Shaping a nanobody against a hemerythrin domain

The target is a hemerythrin domain-containing protein from Caulobacteraceae. Its site is a helical surface that mixes hydrophobic and charged side chains, and the binder is a 120-residue nanobody.

Target sequence: MAPSRAQVAETPDDLLSDPIAWLFAEHHRHRQFCDLMQRTSMATNYDEALLSWLLDFVVHELALHVLDEEEDLFPLMRARAQPEDDLDKVLTRLSGEHAKDLTRAAAVRRHLETCLRQQAPISRSNVRRRALESFAVQERSHLALENAVVLPIARLRLTERDLVELSNRLATRRGIARRPARRADPKIGAG

Starting nanobody: QVQLQESGGGLVQPGGSLRLSCTASESLEINLLNGWYRQISGKERELVARILNESGKPDYSDSVKGRFTITRDNTKNTVYLQMNSLKRGDTAVYYCNASAFIDGKWQSIWGQGTQVTVSS

Predicted structure:
Amino acid sequence: MAPSRAQVAETPDDLLSDPIAWLFAEHHRHRQFCDLMQRTSMATNYDEALLSWLLDFVVHELALHVLDEEEDLFPLMRARAQPEDDLDKVLTRLSGEHAKDLTRAAAVRRHLETCLRQQAPISRSNVRRRALESFAVQERSHLALENAVVLPIARLRLTERDLVELSNRLATRRGIARRPARRADPKIGAG
Amino acid sequence: QVQLQESGGGLVQPGGSLRLSCTASESLEINLLNGWYRQISGKERELVARILNESGKPDYSDSVKGRFTITRDNTKNTVYLQMNSLKRGDTAVYYCNASAFIDGKWQSIWGQGTQVTVSS
Repeated sequence: MAPSRAQVAETPDDLLSDPIAWLFAEHHRHRQFCDLMQRTSMATNYDEALLSWLLDFVVHELALHVLDEEEDLFPLMRARAQPEDDLDKVLTRLSGEHAKDLTRAAAVRRHLETCLRQQAPISRSNVRRRALESFAVQERSHLALENAVVLPIARLRLTERDLVELSNRLATRRGIARRPARRADPKIGAG
Repeated sequence: QVQLQESGGGLVQPGGSLRLSCTASESLEINLLNGWYRQISGKERELVARILNESGKPDYSDSVKGRFTITRDNTKNTVYLQMNSLKRGDTAVYYCNASAFIDGKWQSIWGQGTQVTVSS
């Protein structure tokens, strides 16, 4: 099946009411992006629109996701951590992986820009193909650790108020308007 | 260690313009976000504008949209805030911020602040 950006699902904005579920959905979207990047690296045809889309994603969406975690999620988790969580080592490792991922993403960006300038598929250069494959492999491993360890602990430890604050920060970072919760009934608990 | 230096503040009449600059003391190889915040006297610090890394996608508070423009020059390690159509309500200390990976961890770095005063 030919590579297509339709292989990467959009994360629904209304899922932000449950920010941990939203983050799981973002990890799924980023995993689909990694799969698409790897498939595109082997494709023999030149597809300018697809390469431009991959370029935009790797430069923009990855950076936003790293900020979601480094500025919003991880500090909240550290504030709520219990000794039995053994969280500090895992978060420190993941923070280092974010830096390495961004370094790899900068290289991938340059390869994609070169392909766009030359109107050539990635597969014509083994160096470029391997760079995209390496990024995809490392990012999948990174996301797997976050799904297996980080997000379950976040759901266990973050308070309702923490989750509302997280939702608001995630939405603001993306320019997504959020309506205040309104009910005809008595107010549902506050954090 | 890494420091951010703001400049370009000053006194200006309503309707005037100023350009703020924020320069990092070293090249920040991994720098995701630069932003401008302001503290109006008697209020908490608030976001004015921010810009993601080299992609250059800006984000603005509603109170400054259409009047302020944030740009980045990575070759000079500098972020700019062009402030046009200034109003008395823009009077504040303006702070520059960066989110960067330094010495093995992600850090939020703040400048010392620069005063902007809009007064006739």

Every structure and outcome here is a computed prediction, and none comes from an experiment. Each variant is compared with the baseline, the best design so far, and changes always refer to the binder.

Does S99P, which replaces a CDR3 serine hydrogen-bonded to target E71, make the nanobody bind better? No, it is predicted to bind worse, and no reliable placement emerges. Proline lacks the hydroxyl and restricts the backbone, and either could matter.

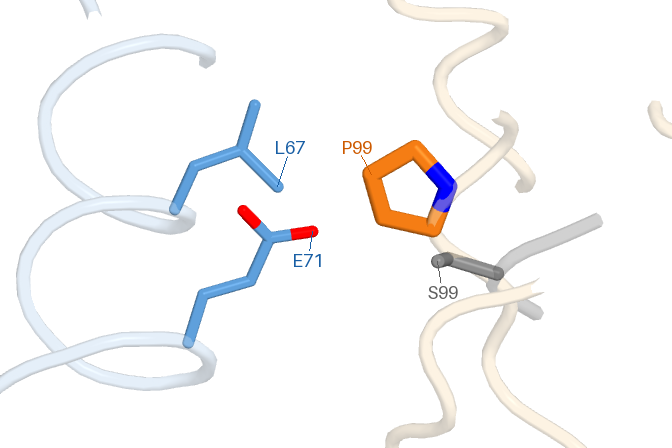
S99P is shown near target L67 and E71, with the old side chain gray, the new one orange and target residues blue. These views use one predicted model apiece and draw its polar contacts as dashes; the description keeps to bonds found in a majority of the models.

Would you regret ordering F101L, given that this CDR3 ring rests on target A99? Probably, since predicted binding gets worse. The complex becomes uncertain, perhaps because leucine cannot supply the ring's broad, flat face.

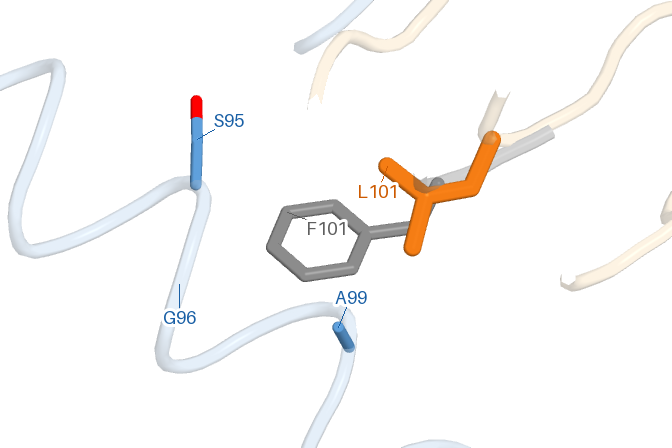
F101L is shown with target S95, G96 and A99.

How does L52N, at a CDR2 leucine lying against target H60 and L64, affect binding? It erodes predicted binding and leaves the docking unclear. A polar amide may be a poor partner for this partly hydrophobic patch.

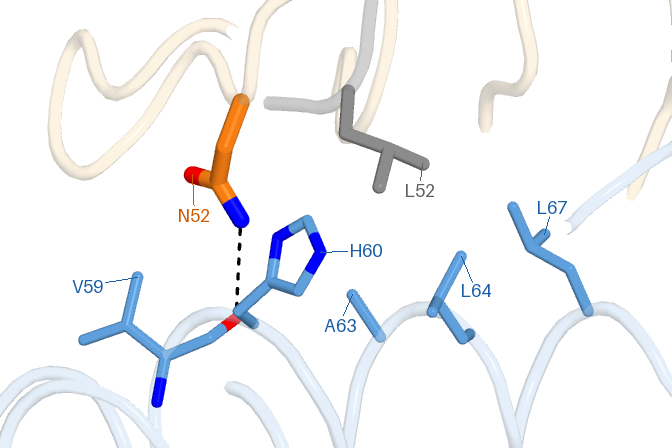
L52N appears beside target H60, A63, L64 and L67.

If K57F replaced the CDR2 lysine that leans on target H60, would binding strengthen? No, it is expected to weaken. There are no dependable new contacts to inspect, but a rigid, greasy ring may suit this polar spot poorly.

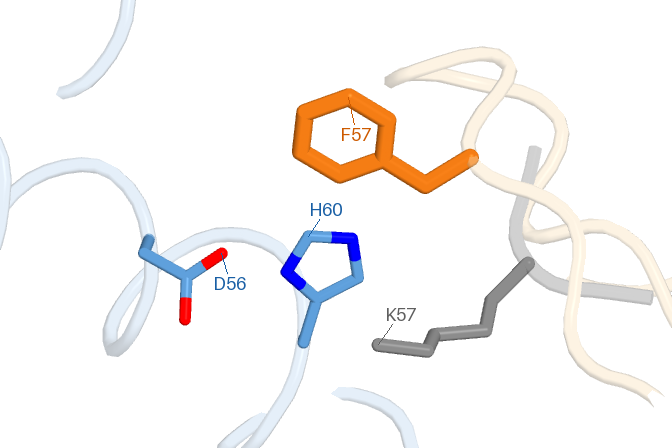
K57F is drawn with target D56 and H60.

Does L52A/F101H help, changing both the leucine against target H60 and L64 and the ring on target A99? No, modelled binding is worse, with no convincing bound arrangement. Both changes reduce hydrophobic surface, though their effects cannot be separated.

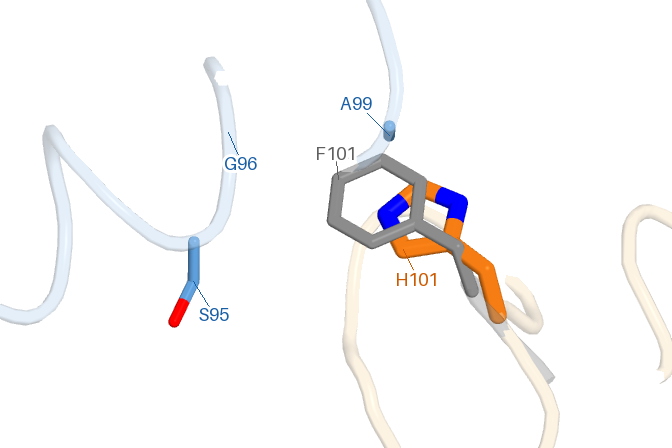
F101H is shown with target S95, G96 and A99.

Binder I30 touches target A99 and L102, binder N53 has no lasting contact, and binder D59 grazes target R173. Is I30V/N53S/D59I an order you would regret? Not really, as predicted binding is about the same. The nanobody shifts, bringing its S53 to target V59 and its I59 to target R174 and G175, while V30 only brushes target T103. A new salt bridge from binder E29 to target R110 may help offset the lost one from binder E54 to target R109.

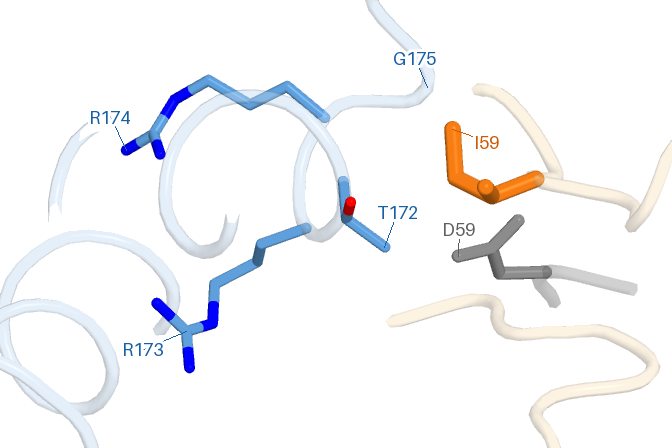
D59I appears with target T172, R173, R174 and G175.

What does R50Y do, at a CDR2 arginine that only skims target T172 and R173? It leaves predicted binding much as it is. Tyrosine also stays at the fringe, near target L64 and R173, which may explain the indifference. The starting design remains the baseline.

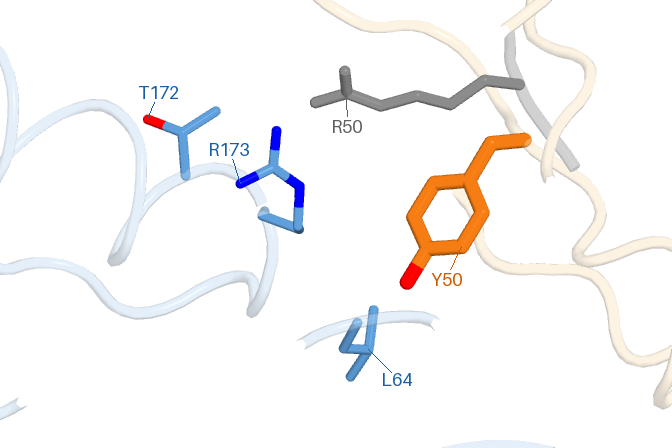
R50Y is drawn with target L64, T172 and R173.

If the binder carried L33Y, at a CDR1 leucine resting on target L67, would binding get stronger? Yes, it is predicted to, and this becomes the baseline. Tyrosine keeps the L67 contact and hydrogen-bonds to target E71, so it probably suits the border between hydrophobic and acidic surface. Binder R50 also gains a salt bridge to E71, while binder S99 loses its hydrogen bond there.

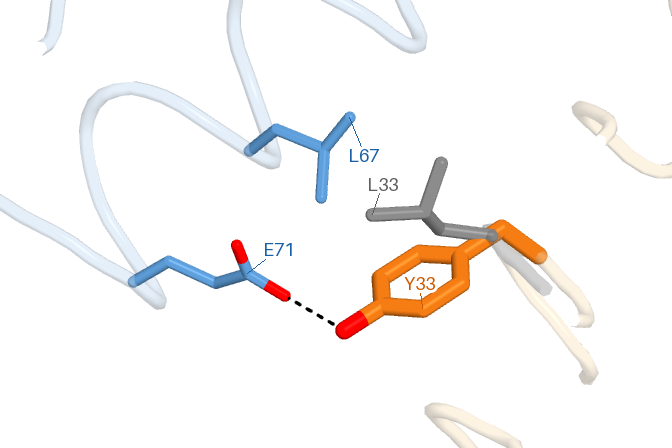
L33Y is shown with target L67 and E71.

Binder S99 now just grazes target E71, and F101 covers target G96 and A99. Does S99A/F101S improve binding? No, predicted binding is far worse, and the nanobody finds no clear seat. Losing the ring is a plausible cause, though the alanine may contribute.

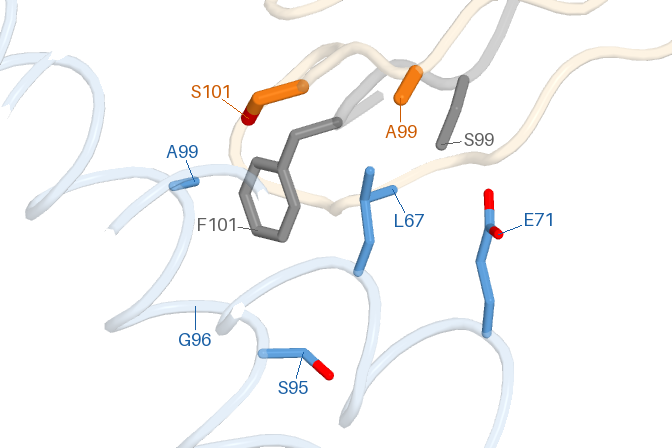
S99A/F101S appears with target E71, S95, G96 and A99.

Binder S55 lies against target V59 and H60, while K57 touches H60 and pairs with target D56. Would you regret S55D/K57T? Probably, because computed binding falls sharply, with no trustworthy complex. Adding an acid while removing a positive charge may be unfavorable so near D56.

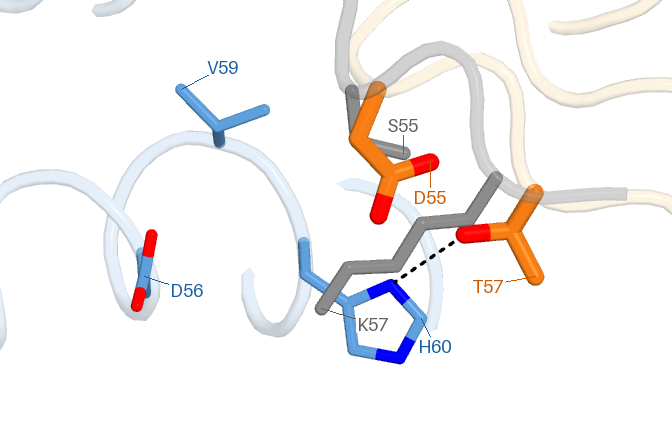
S55D/K57T is drawn with target D56, V59 and H60.

How does R50D/K57L alter binding, when the arginine forms a salt bridge with target E71 and the lysine with target D56? It badly erodes predicted binding, and placement becomes unreliable. Although R50 sits near the like charge of target R173, losing the bridges and putting an acid near E71 likely outweighs any relief.

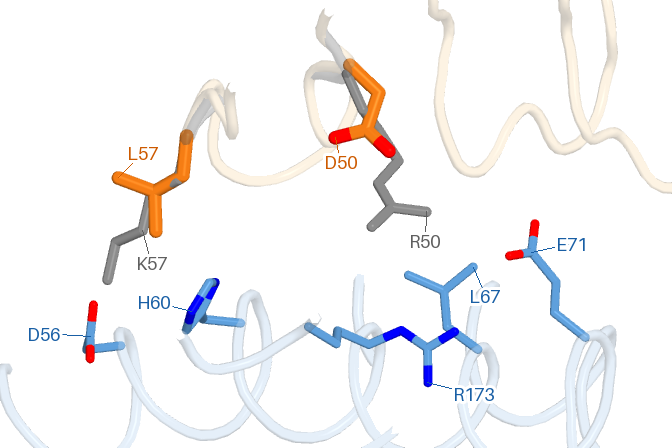
R50D/K57L is overlaid on the earlier design's pose, with target D56, H60, E71 and R173.

Binder I30 touches target A99, E54 lies on target V59 and A106 and pairs with R109, and S99 brushes target E71. Would I30V/E54L/S99R strengthen binding? Yes, the predicted gain is large, and all three changes enter the baseline. V30 reaches target A99 and L102. L54 nestles among target V59, A105 and A106, keeping its backbone hydrogen bond to R109. R99 takes over the E71 salt bridge from binder R50, and binder K57 loses its bridge to target D56. Better hydrophobic fit and charge pairing may both help, but this variant cannot divide the credit.

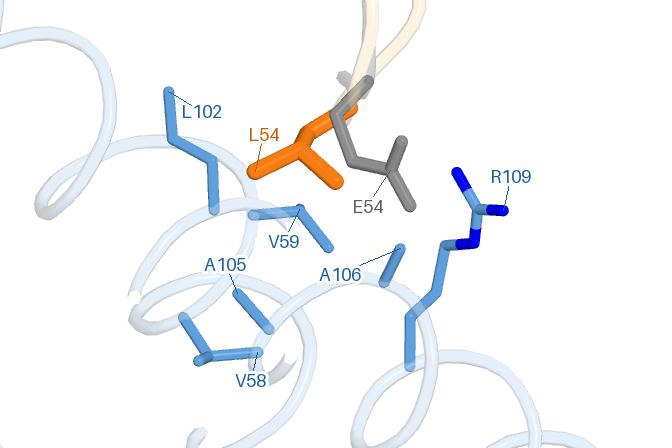
E54L is shown with target V59, A105, A106 and R109.

Does L54K, at the leucine now among target V59, A105 and A106, make binding better? No, it is predicted to be far worse. Lysine only skims target V59 and R109, probably because its charge suits neither the hydrophobic patch nor the neighboring arginine.

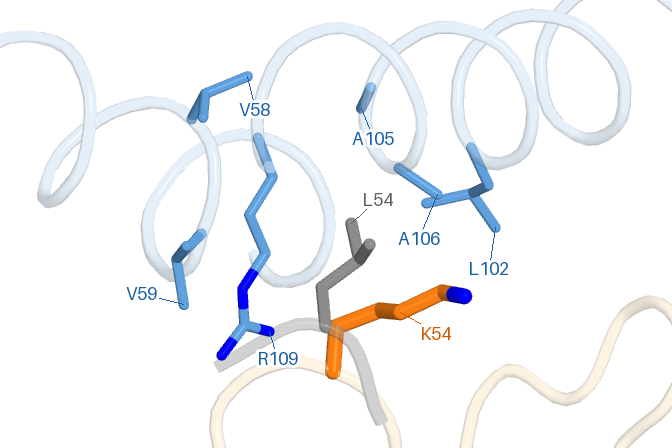
L54K appears with target V59, A105, A106 and R109.

Is F101I a regrettable order, where the ring spans target S95, G96 and A99? Probably, as modelled binding drops steeply. Isoleucine reaches only A99, suggesting that a branched side chain cannot cover these small residues as a flat ring does.

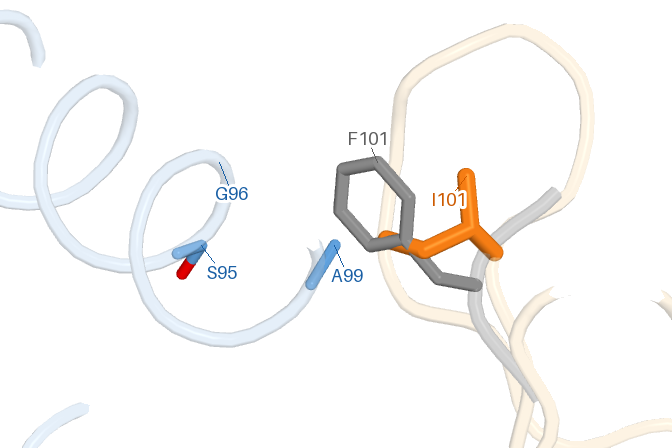
F101I is drawn with target S95, G96 and A99.

Binder L52 now sits loosely by target H60, A63, L64 and L67, and N53 grazes target R109. What does L52I/N53V do? It boosts predicted binding, and the pair joins the baseline. I52 settles against L67, while V53 still only brushes R109. A snugger hydrophobic fit or a steadier loop could be responsible, and neither change is tested alone.

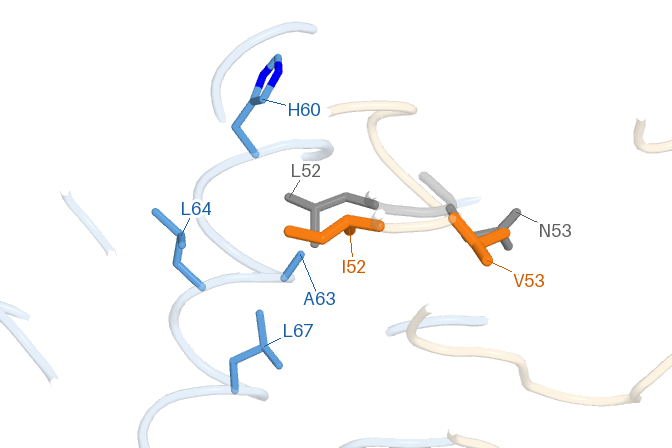
L52I/N53V is shown with target H60, A63, L64 and L67.

Binder L32 rests on target V66 and L67, and S55 on target V59 and H60. Would L32Y/S55N tighten binding? No, it is expected to weaken greatly. Y32 hydrogen-bonds to the target backbone at A63 and L67, and N55 does so at V59. However, binder V30 leaves target L102 and binder K57 leaves target H60, so the larger side chains may be pushing their neighbors away.

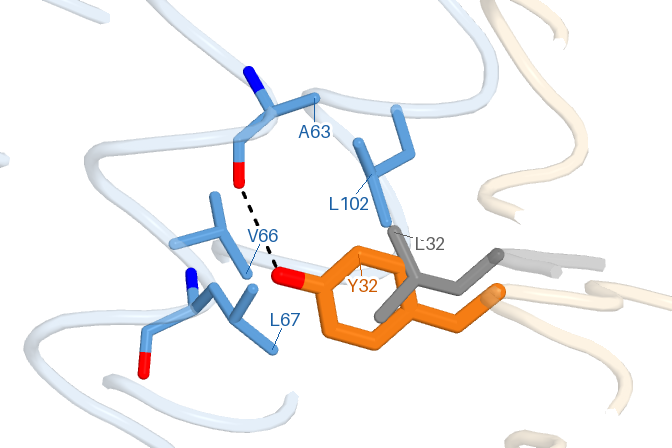
L32Y appears with target A63, V66, L67 and L102.

Does L54E, restoring glutamate where leucine meets target V59, A105 and A106, improve binding? No, predicted binding is far worse. The salt bridge to target R109 returns, but contact with the alanines goes. This reversal isolates position 54 and suggests that covering the hydrophobic patch is worth more than the charge pair.

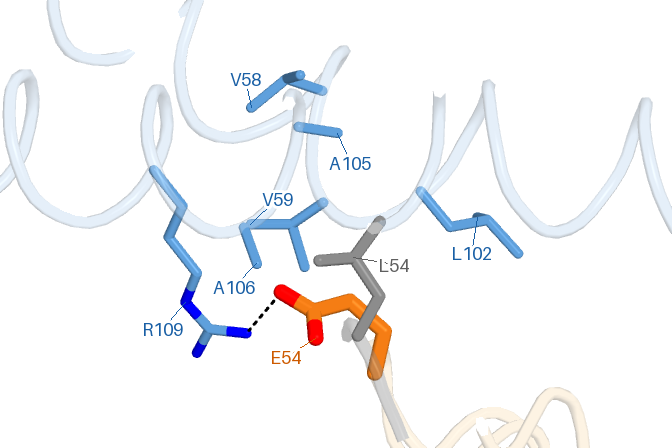
L54E is drawn with target V59, A105, A106 and R109.

Would you regret K57S/F101Y, changing the lysine on target H60 and the ring over target S95, G96 and A99? Not really, since predicted binding is about the same, and the baseline stays. S57 hydrogen-bonds to H60 and Y101 covers the same residues as before, so both roles appear to be preserved.

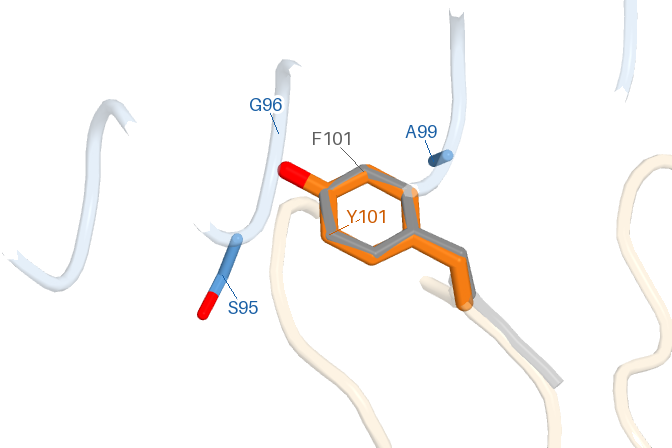
F101Y is shown with target S95, G96 and A99.

The best design overall carries I30V/L33Y/L52I/N53V/E54L/S99R. It is predicted to bind far better than the start, and its interface is modelled with confidence.

Final nanobody: QVQLQESGGGLVQPGGSLRLSCTASESLEVNLYNGWYRQISGKERELVARIIVLSGKPDYSDSVKGRFTITRDNTKNTVYLQMNSLKRGDTAVYYCNARAFIDGKWQSIWGQGTQVTVSS

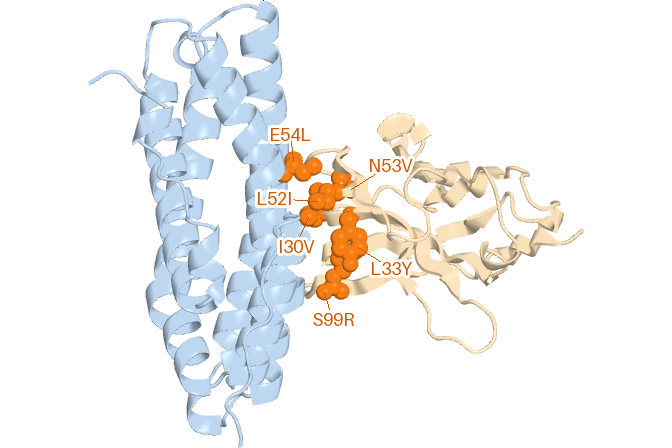
The final complex shows the target in pale blue and the binder in pale orange, with side chains that differ from the start as orange spheres.

The predictions favor a binder that lays aliphatic side chains along the helices: V30 on target A99 and L102, L32 on target V66 and L67, I52 on target L67 and, most clearly, L54 on target V59, A105 and A106. They favor polar partners for target E71, supplied by the hydroxyl of binder Y33 and the positive charge of R99. Binder position 101 does best with phenylalanine, or apparently tyrosine, over target S95, G96 and A99. Binder W106, never varied, spans target E70, S95, H98, A99 and L102, while binder S55 and K57 meet target H60, where serine at 57 also seems tolerated.

The predictions argue against a charge at binder position 54, an aliphatic replacement at 101, proline at 99, asparagine at 52 and phenylalanine at 57. Less certainly, because the changes come in pairs, they also disfavor acids at 50 and 55 and extra bulk at 32 and 55, even when that bulk adds hydrogen bonds.